Student: The target is the head tail joining protein: MEKSQFDRYTDGVVKICELKEKKSEFGARISATTKNDLDVIYKLNYQKMSKRVEDIEFAKSESFELTQKIKVRKVKGIKTNNVVLIDGKMHSIKHIDDDGNKNLYLYLQGERELG

The starting binder is a 92-residue minibinder: QTPLQRLQNELDNLQDELDFYQNGNDEQDQEDYLEYQQMMQGLSPQQQRQLRRQYRQHRRQNRKYYKRKRKSLRRRIRIVKRLIPIAIILAS

The two are predicted to dock like this:
């Protein structure tokens, strides 16, 4: 089967969010994050990617647990301190792999409820 | 979080996702179109016809996907909307 030259992202929609600047320096990261603490900067279709052995070894070498790896179209300004929402649940970004072409691969850790 | 609050939050999330698949895919569609236009440059007429066919198929596949997502989300929204009154009664 010939592959299309166009990428598809068919596992759902993800929101890429920034934590608001006004979050208290006293325990903002300890207290439960609410929806009002987040500014959505992107809504993107995403595709869930299989975790390869190389990915697992990379996560191990960087001392994080790779919970999910996702592919999105390339956009500017996504940073590792952004929060990712999938199905209304929060994930941390531990690594961003730019393939040099059309895609970003986000290496996610955790899955936590909004407070 | 109460069972009722959980259902209300799920409804809000599902409605936001449905809105995205109804109204919010324009940016991805526009990026696909711009890429298609760039790829057309420098191609022979035969190559252009083949790329156009691939692009049309890609758009068709995306439209089918968006339609399936909207249908699934509408069904899930109906279910949650039916559960909310039950949760209210059980909490009383």
């Amino acid at each position: 089967m010939e592959k299309s030259q166009f990428d598809r992202y068919t596992d759902g929609v993800v929101k890429i969010c920034e934590l608001k600047e006004k979050k208290s320096e006293f325990g903002a990261r300890i207290s439960a994050t609410t929806k009002n603490d987040l500014d959505v900067i992107y809504k993107l279709n995403y595709q869930k990617m299989s975790k390869r052995v190389e990915d697992i070894e990379f996560a191990k070498s960087e001392s994080f647990e790779l919970t999910q790896k996702i592919k999105v179209r390339k956009v500017k300004g996504i940073k590792t301190n952004n929060v990712v929402l999938i199905d209304g649940k929060m994930h941390s970004i531990k690594h961003i792999d730019d393939d040099g072409n059309k895609n970003l691969y986000l290496y996610l850790q955790g899955e936590r409820e909004l407070g | 979080q109460t069972p009722l609050q959980r259902l209300q939050n799920e409804l809000d999330n599902l409605q936001d996702e449905l809105d995205f698949y109804q109204n919010g895919n324009d940016e991805q569609d526009q990026e696909d179109y711009l890429e298609y236009q760039q790829m057309m440059q420098g191609l022979s007429p035969q190559q252009q016809r083949q790329l156009r066919r691939q692009y049309r198929q890609h758009r068709r596949q995306n439209r089918k996907y968006y339609k399936r997502k909207r249908k699934s989300l509408r069904r899930r929204i109906r279910i949650v909307k039916r559960l909310i009154p039950i949760a209210i009664i059980l909490a009383s």

Tutor: Every structure and effect we discuss comes from computation, and none has been measured.

Student: Tell me plainly whether Q28V with Y65A helps or harms the binder's binding.

Tutor: It harms predicted binding. On the binder's first helix, Q28 hydrogen-bonds to target N45; on its second, Y65 bonds to the backbone of target G12. Valine and alanine still touch the target but cannot make these bonds, and binder Y21 loses some of its own. Either substitution could be responsible, and the starting design remains the incumbent.

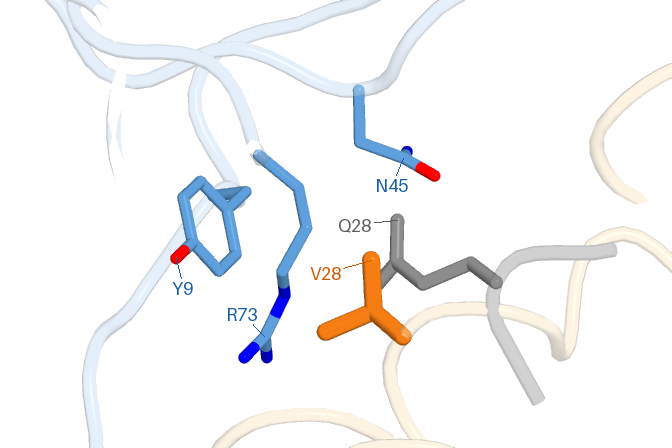
Q28V near target Y9, N45 and R73, with the old side chain gray, the new one orange and target residues blue. Throughout, dashed lines are the polar contacts of just the one model drawn; the text goes by what most predictions agree on, which may be fewer bonds.

Student: Comment on whether M39L with Q54F favours or disfavours binding.

Tutor: It disfavours binding in the prediction. Binder M39, in the first helix, rests against target Q5 and F6, which the shorter, branched leucine hardly reaches. In the second helix, Q54 only grazes those residues, and phenylalanine merely brushes target K3. The mutant seems to give up packing for little return.

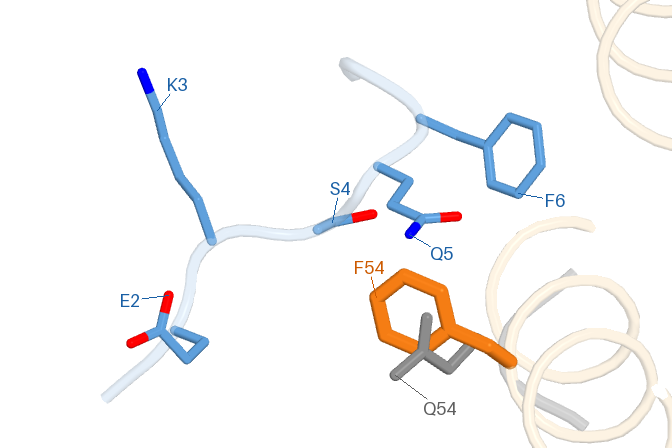
Q54F beside target residues E2 to F6.

Student: Does F20A with N62E give the target a stronger partner than the incumbent?

Tutor: No, a far weaker one is predicted, with no reliable placement on the target. Binder F20 lies across target strand residues V13, K43 and N45, a surface alanine is too small to cover. Binder N62 only skims target R8, so I suspect the missing ring, though the pair cannot prove it.

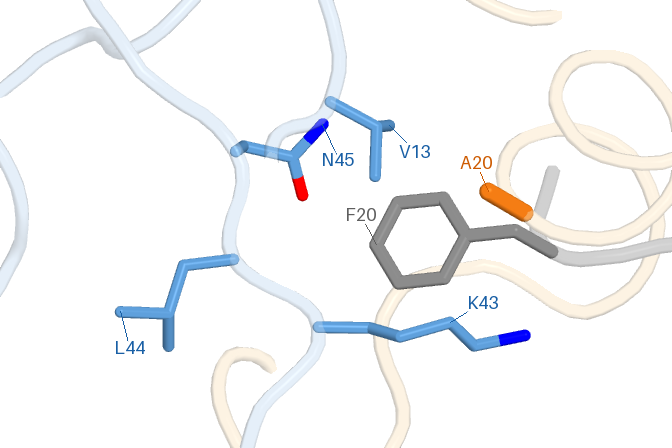
F20A with target V13, K43, L44 and N45.

Student: Claim: the Y55F, Y65L mutant binds better than the incumbent. Agree or disagree?

Tutor: Disagree; it is modelled as about equal, so the incumbent stays. Binder F55 sits against target F6 as tyrosine does, suggesting the hydroxyl adds little. Binder L65 keeps contact with target T10 but loses the bond to the G12 backbone. That bond appears dispensable here, as do those from binder Y21 and N25 to target N45, which also disappear.

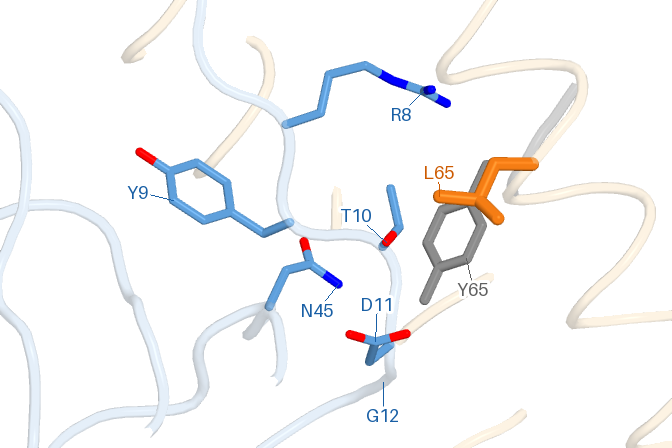
Y65L with target R8 to G12 and N45.

Student: Does D16L with Y65H help or harm?

Tutor: It harms, by prediction. Binder D16, in the first helix, forms salt bridges with target K15 and K43, which uncharged leucine cannot replace. Binder H65 touches target T10 without bonding to G12. Since the previous mutant tolerates losing that bond, the missing acid is the likelier cause.

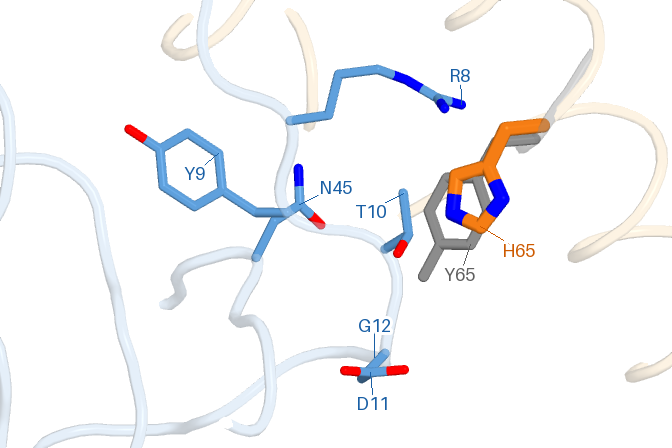
Y65H with target R8 to G12 and N45.

Student: Do N13Y and Y21L together favour or disfavour binding?

Tutor: They strongly disfavour predicted binding. Binder N13 scarcely meets target D87 and G88, whereas tyrosine lies against both and bonds to D87. But binder Y21 hydrogen-bonds to target N45 and the backbone of G12 and V13, and leucine keeps only a nonpolar contact with V13. Losing that tyrosine may outweigh the new contacts.

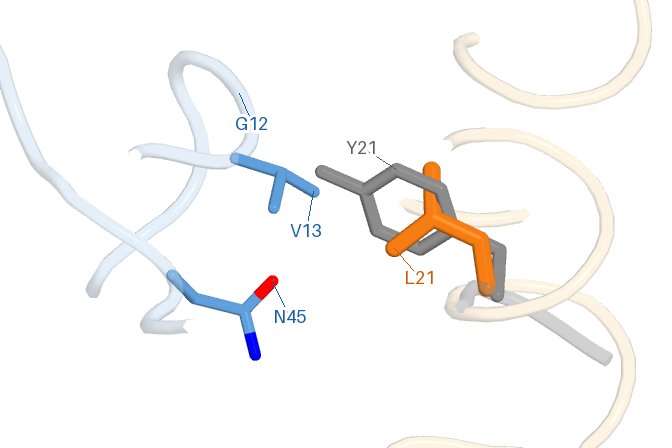
Y21L with target G12, V13 and N45.

Student: Could you check whether E35K with Q54S makes a stronger partner?

Tutor: It makes a weaker one, as computed. Binder E35, in the first helix, pairs with target K102. Lysine bonds to the backbone of target Q5 instead, but replaces that salt bridge with neighbouring positive charges, plausibly a poor trade. Binder S54 hardly reaches target F6, and binder M39 loses its hold on that ring.

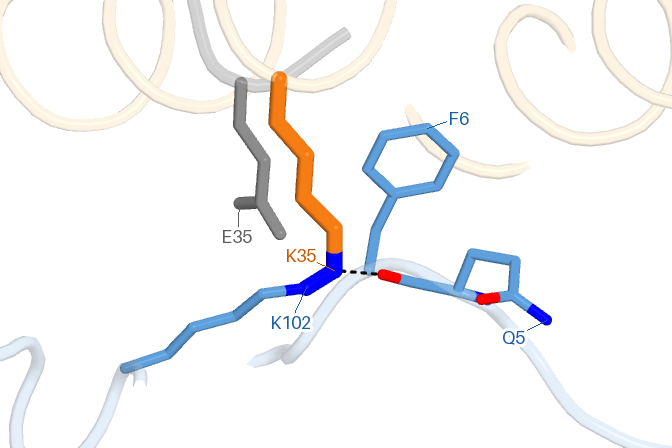
E35K with target Q5, F6 and K102.

Student: Claim: the D16R, Q28D mutant is a better binder. Do you agree?

Tutor: Disagree; it is predicted to be much worse, and its position on the target is uncertain. Arginine would put a positive charge where binder D16 pairs with target K15 and K43. Aspartate is shorter than binder Q28 and might miss target Y9 and N45. Repulsion is an appealing explanation, but remains an inference.

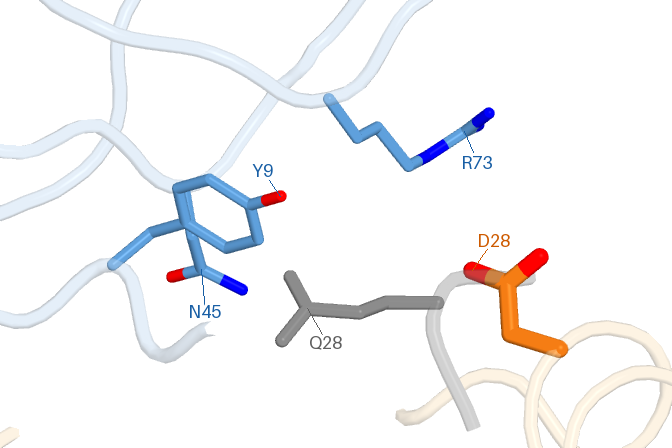
Q28D, with the mutant laid onto the earlier design's pose, near target Y9, N45 and R73.

Student: Plainly, does N25R with Y55L help or harm?

Tutor: Neither, really, in the prediction, so it is not kept. Binder N25 bonds to target N45, while arginine finds no lasting partner; binder Y66 picks up a bond to N45, perhaps compensating. Binder L55 still nestles against target F6, so this position apparently needs no aromatic ring.

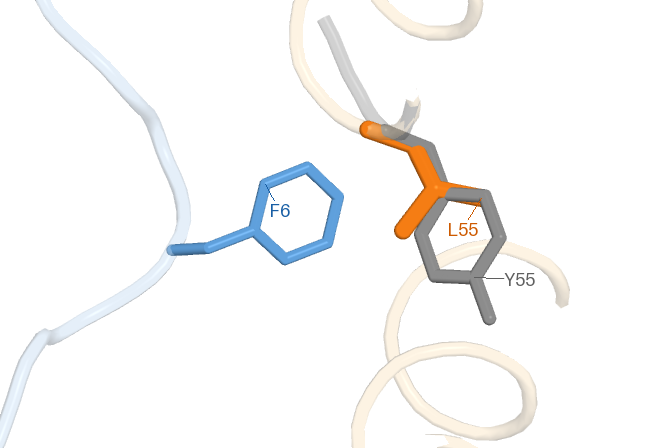
Y55L beside target F6.

Student: Comment on whether F20A with Y21F favours binding.

Tutor: It heavily disfavours modelled binding. Binder A20 keeps target V13 but loses K43 and N45. Binder F21 lies against target G12 and V13 without tyrosine's hydrogen bonds. Both mutants containing F20A fall sharply, which casts more suspicion on that substitution.

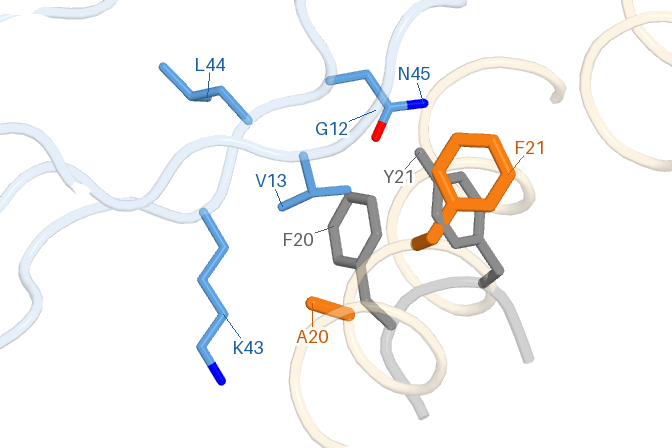
Y21F and F20A with target G12, V13, K43, L44 and N45.

Student: Would E27A with E35D give the target a stronger partner?

Tutor: No, a weaker one is expected. Alanine removes binder E27's salt bridge to target R73. Yet binder D35 pairs with both target R73 and K102, and binder D32 also reaches R73, so charge pairing does not readily explain the drop. Binder Y21 slipping off target V13 may contribute.

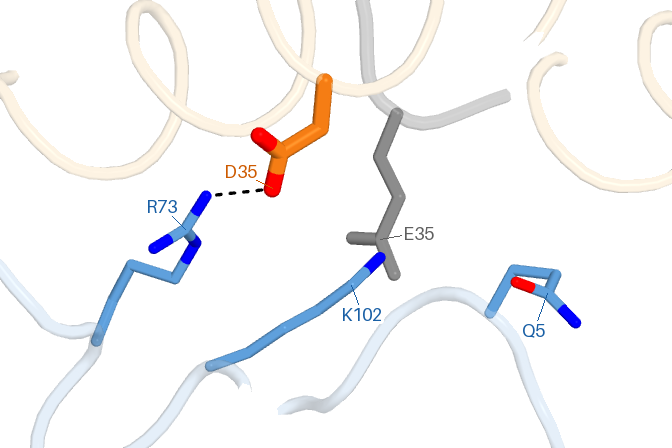
E35D with target Q5, R73 and K102.

Student: Claim: the M39W, Q61T mutant beats the incumbent. Agree or disagree?

Tutor: Disagree; its predicted binding is far worse. Unlike methionine, binder W39 misses target F6 and only brushes Q5, perhaps being too bulky to fit. In the second helix, T61 still touches target R8, but Q61's backbone hydrogen bond to it is gone. Binder Y21 and Q28 also lose their bonds to target N45, so the disturbance is widespread.

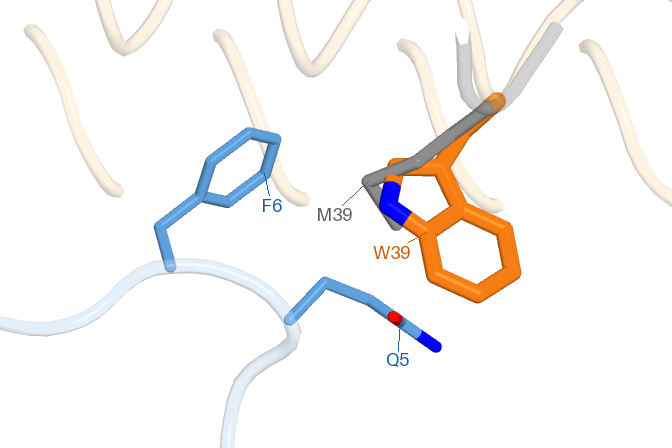
M39W with target Q5 and F6.

Student: Tell me whether Y21F with Q61L helps or harms.

Tutor: It helps predicted binding, and this mutant becomes the incumbent. Binder F21 gives up tyrosine's hydrogen bonds but lies against target G12 and V13, while binder Y65 takes over from Q28 in bonding to target N45. Binder L61 keeps both the packing and the backbone bond with target R8. Nonpolar side chains may suit these spots, though neither substitution can claim the gain alone. Since Y21F is acceptable here, F20A looks more responsible for their earlier joint decline.

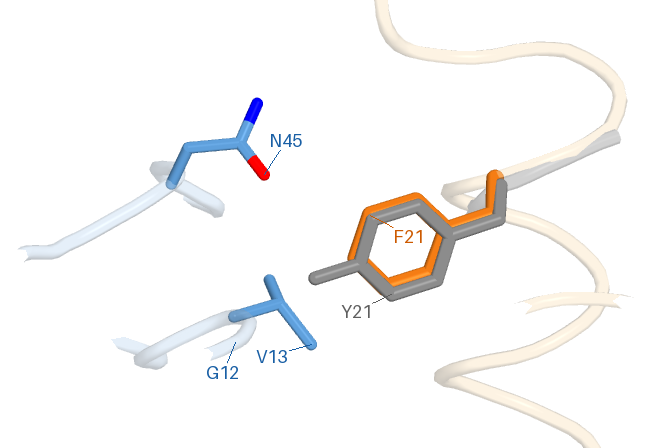
Y21F with target G12, V13 and N45.

Student: Does adding E17D and Q54D favour or disfavour binding?

Tutor: It favours binding in the model, so both join F21 and L61 in the new incumbent. Like glutamate, binder D17 touches target V13 and sits near the like-charged D87, but it adds a salt bridge to target K15. Binder N13 now bonds to K15 too. Where binder Q54 makes only glancing contact, D54 hydrogen-bonds to target S4 and the Q5 backbone and packs against F6. A short carboxylate seems well placed for that loop, although either substitution could supply the gain.

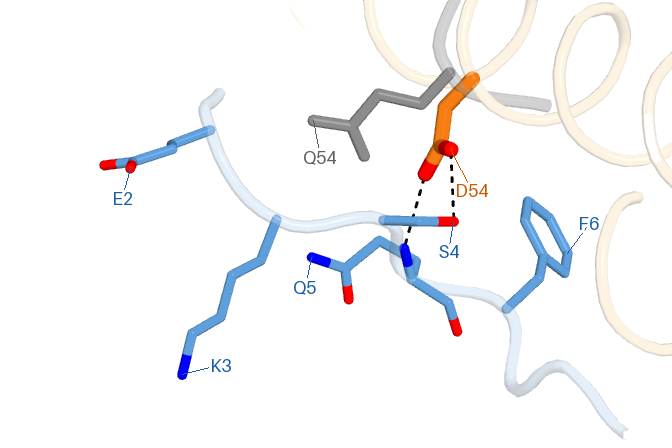
Q54D beside target residues E2 to F6.

Student: Check whether D17A with Y65F makes a stronger partner than this incumbent.

Tutor: No, the prediction is a weaker one. Binder A17 loses the salt bridge to target K15, and binder N13's bond to that lysine goes too. Binder F65 retains target T10 but, without a hydroxyl, cannot bond to G12 or N45. Both polar networks thin out, and their shares cannot be separated.

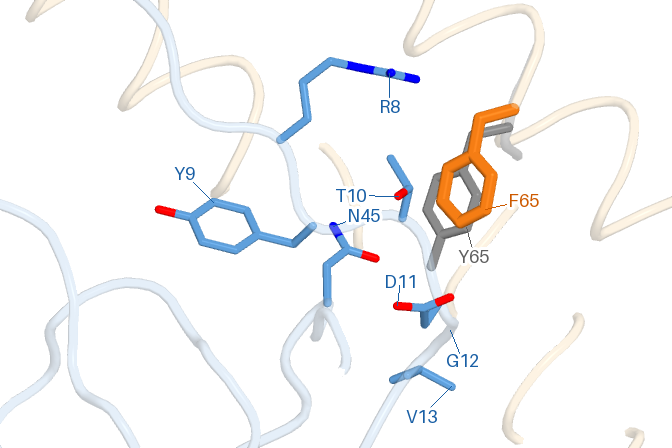
Y65F with target R8 to V13 and N45.

Student: Claim: the E31Q, L61Y mutant is the better binder. Is it?

Tutor: I disagree; predicted binding is about equal, and the incumbent stands. Glutamine drops binder E31's salt bridge to target R73, though binder E27 still supplies one. Binder Y61 loses the backbone bond to target R8 but spreads across R8 and T10. These changes may be minor, or may offset each other.

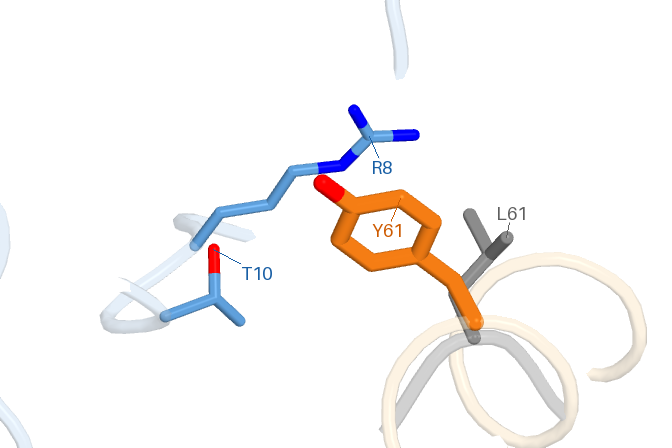
L61Y with target R8 and T10.

Student: Do F21L and E27D help or harm?

Tutor: They harm computed binding. Binder L21 keeps target V13 but loses the ring's contact with G12, and the shorter binder D27 no longer bridges to target R73. Both mutants with leucine at 21 fare worse, as do both that shorten E27, so either explanation fits.

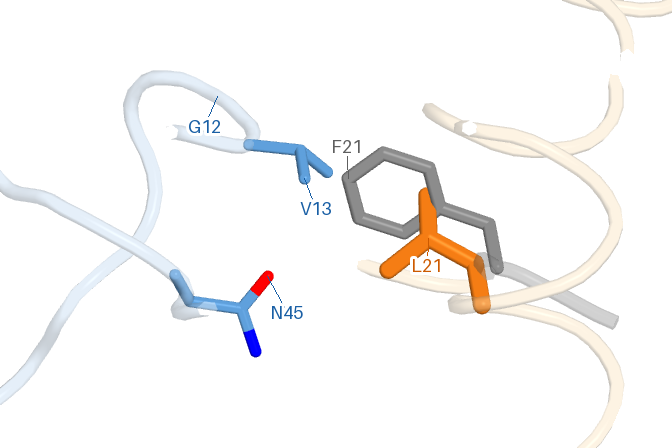
F21L with target G12, V13 and N45.

Student: Comment on whether E35P with Y65E favours or disfavours binding.

Tutor: It greatly disfavours predicted binding. Proline removes binder E35's salt bridge to target K102 and may distort the first helix. Binder E65 touches target T10 but loses tyrosine's bonds to G12 and N45. Distant contacts vanish too, including binder D12's salt bridge with target K35, suggesting a broader shift.

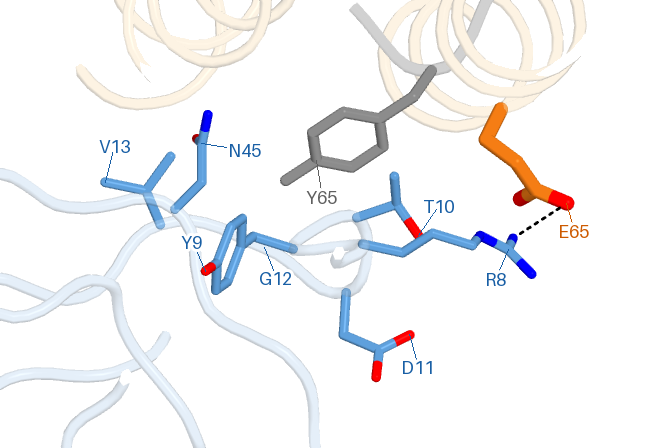
Y65E with target R8 to V13 and N45.

Student: Which design is best overall?

Tutor: The incumbent carrying E17D, Y21F, Q54D and Q61L, which has a confidently modelled interface and is predicted to bind far better than the start: QTPLQRLQNELDNLQDDLDFFQNGNDEQDQEDYLEYQQMMQGLSPQQQRQLRRDYRQHRRLNRKYYKRKRKSLRRRIRIVKRLIPIAIILAS

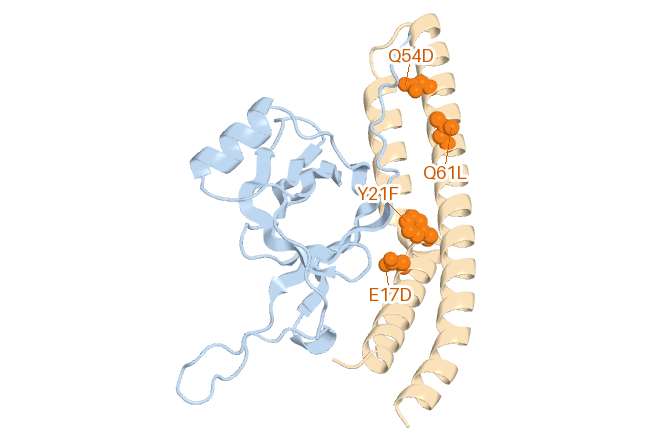
The final complex, with the target pale blue, the binder pale orange and the side chains that differ from the start as orange spheres.

Student: What does this target want from a binder?

Tutor: The predictions favour aromatic rings at binder positions 20 and 21, covering target V13 and its neighbours; phenylalanine serves at both. Around them, they favour acids facing the target's positive charges: binder D16 by target K15 and K43, D17 by K15, E27 by R73 and E35 by K102.

Target F6 is best surrounded by binder Y36, M39, L51 and a sizeable hydrophobic residue at 55, with binder D54 bonding to the adjoining loop. Leucine or tyrosine at binder 61 suits target R8. Binder Y65 links target G12 and N45, although leucine is tolerated there in an earlier design.

The predictions argue against shrinking binder F20, putting leucine at 21, removing or reversing the acids at 16 and 35, replacing M39 with leucine or tryptophan, and placing proline within the first helix. Because every mutant carries paired substitutions, each preference remains an inference.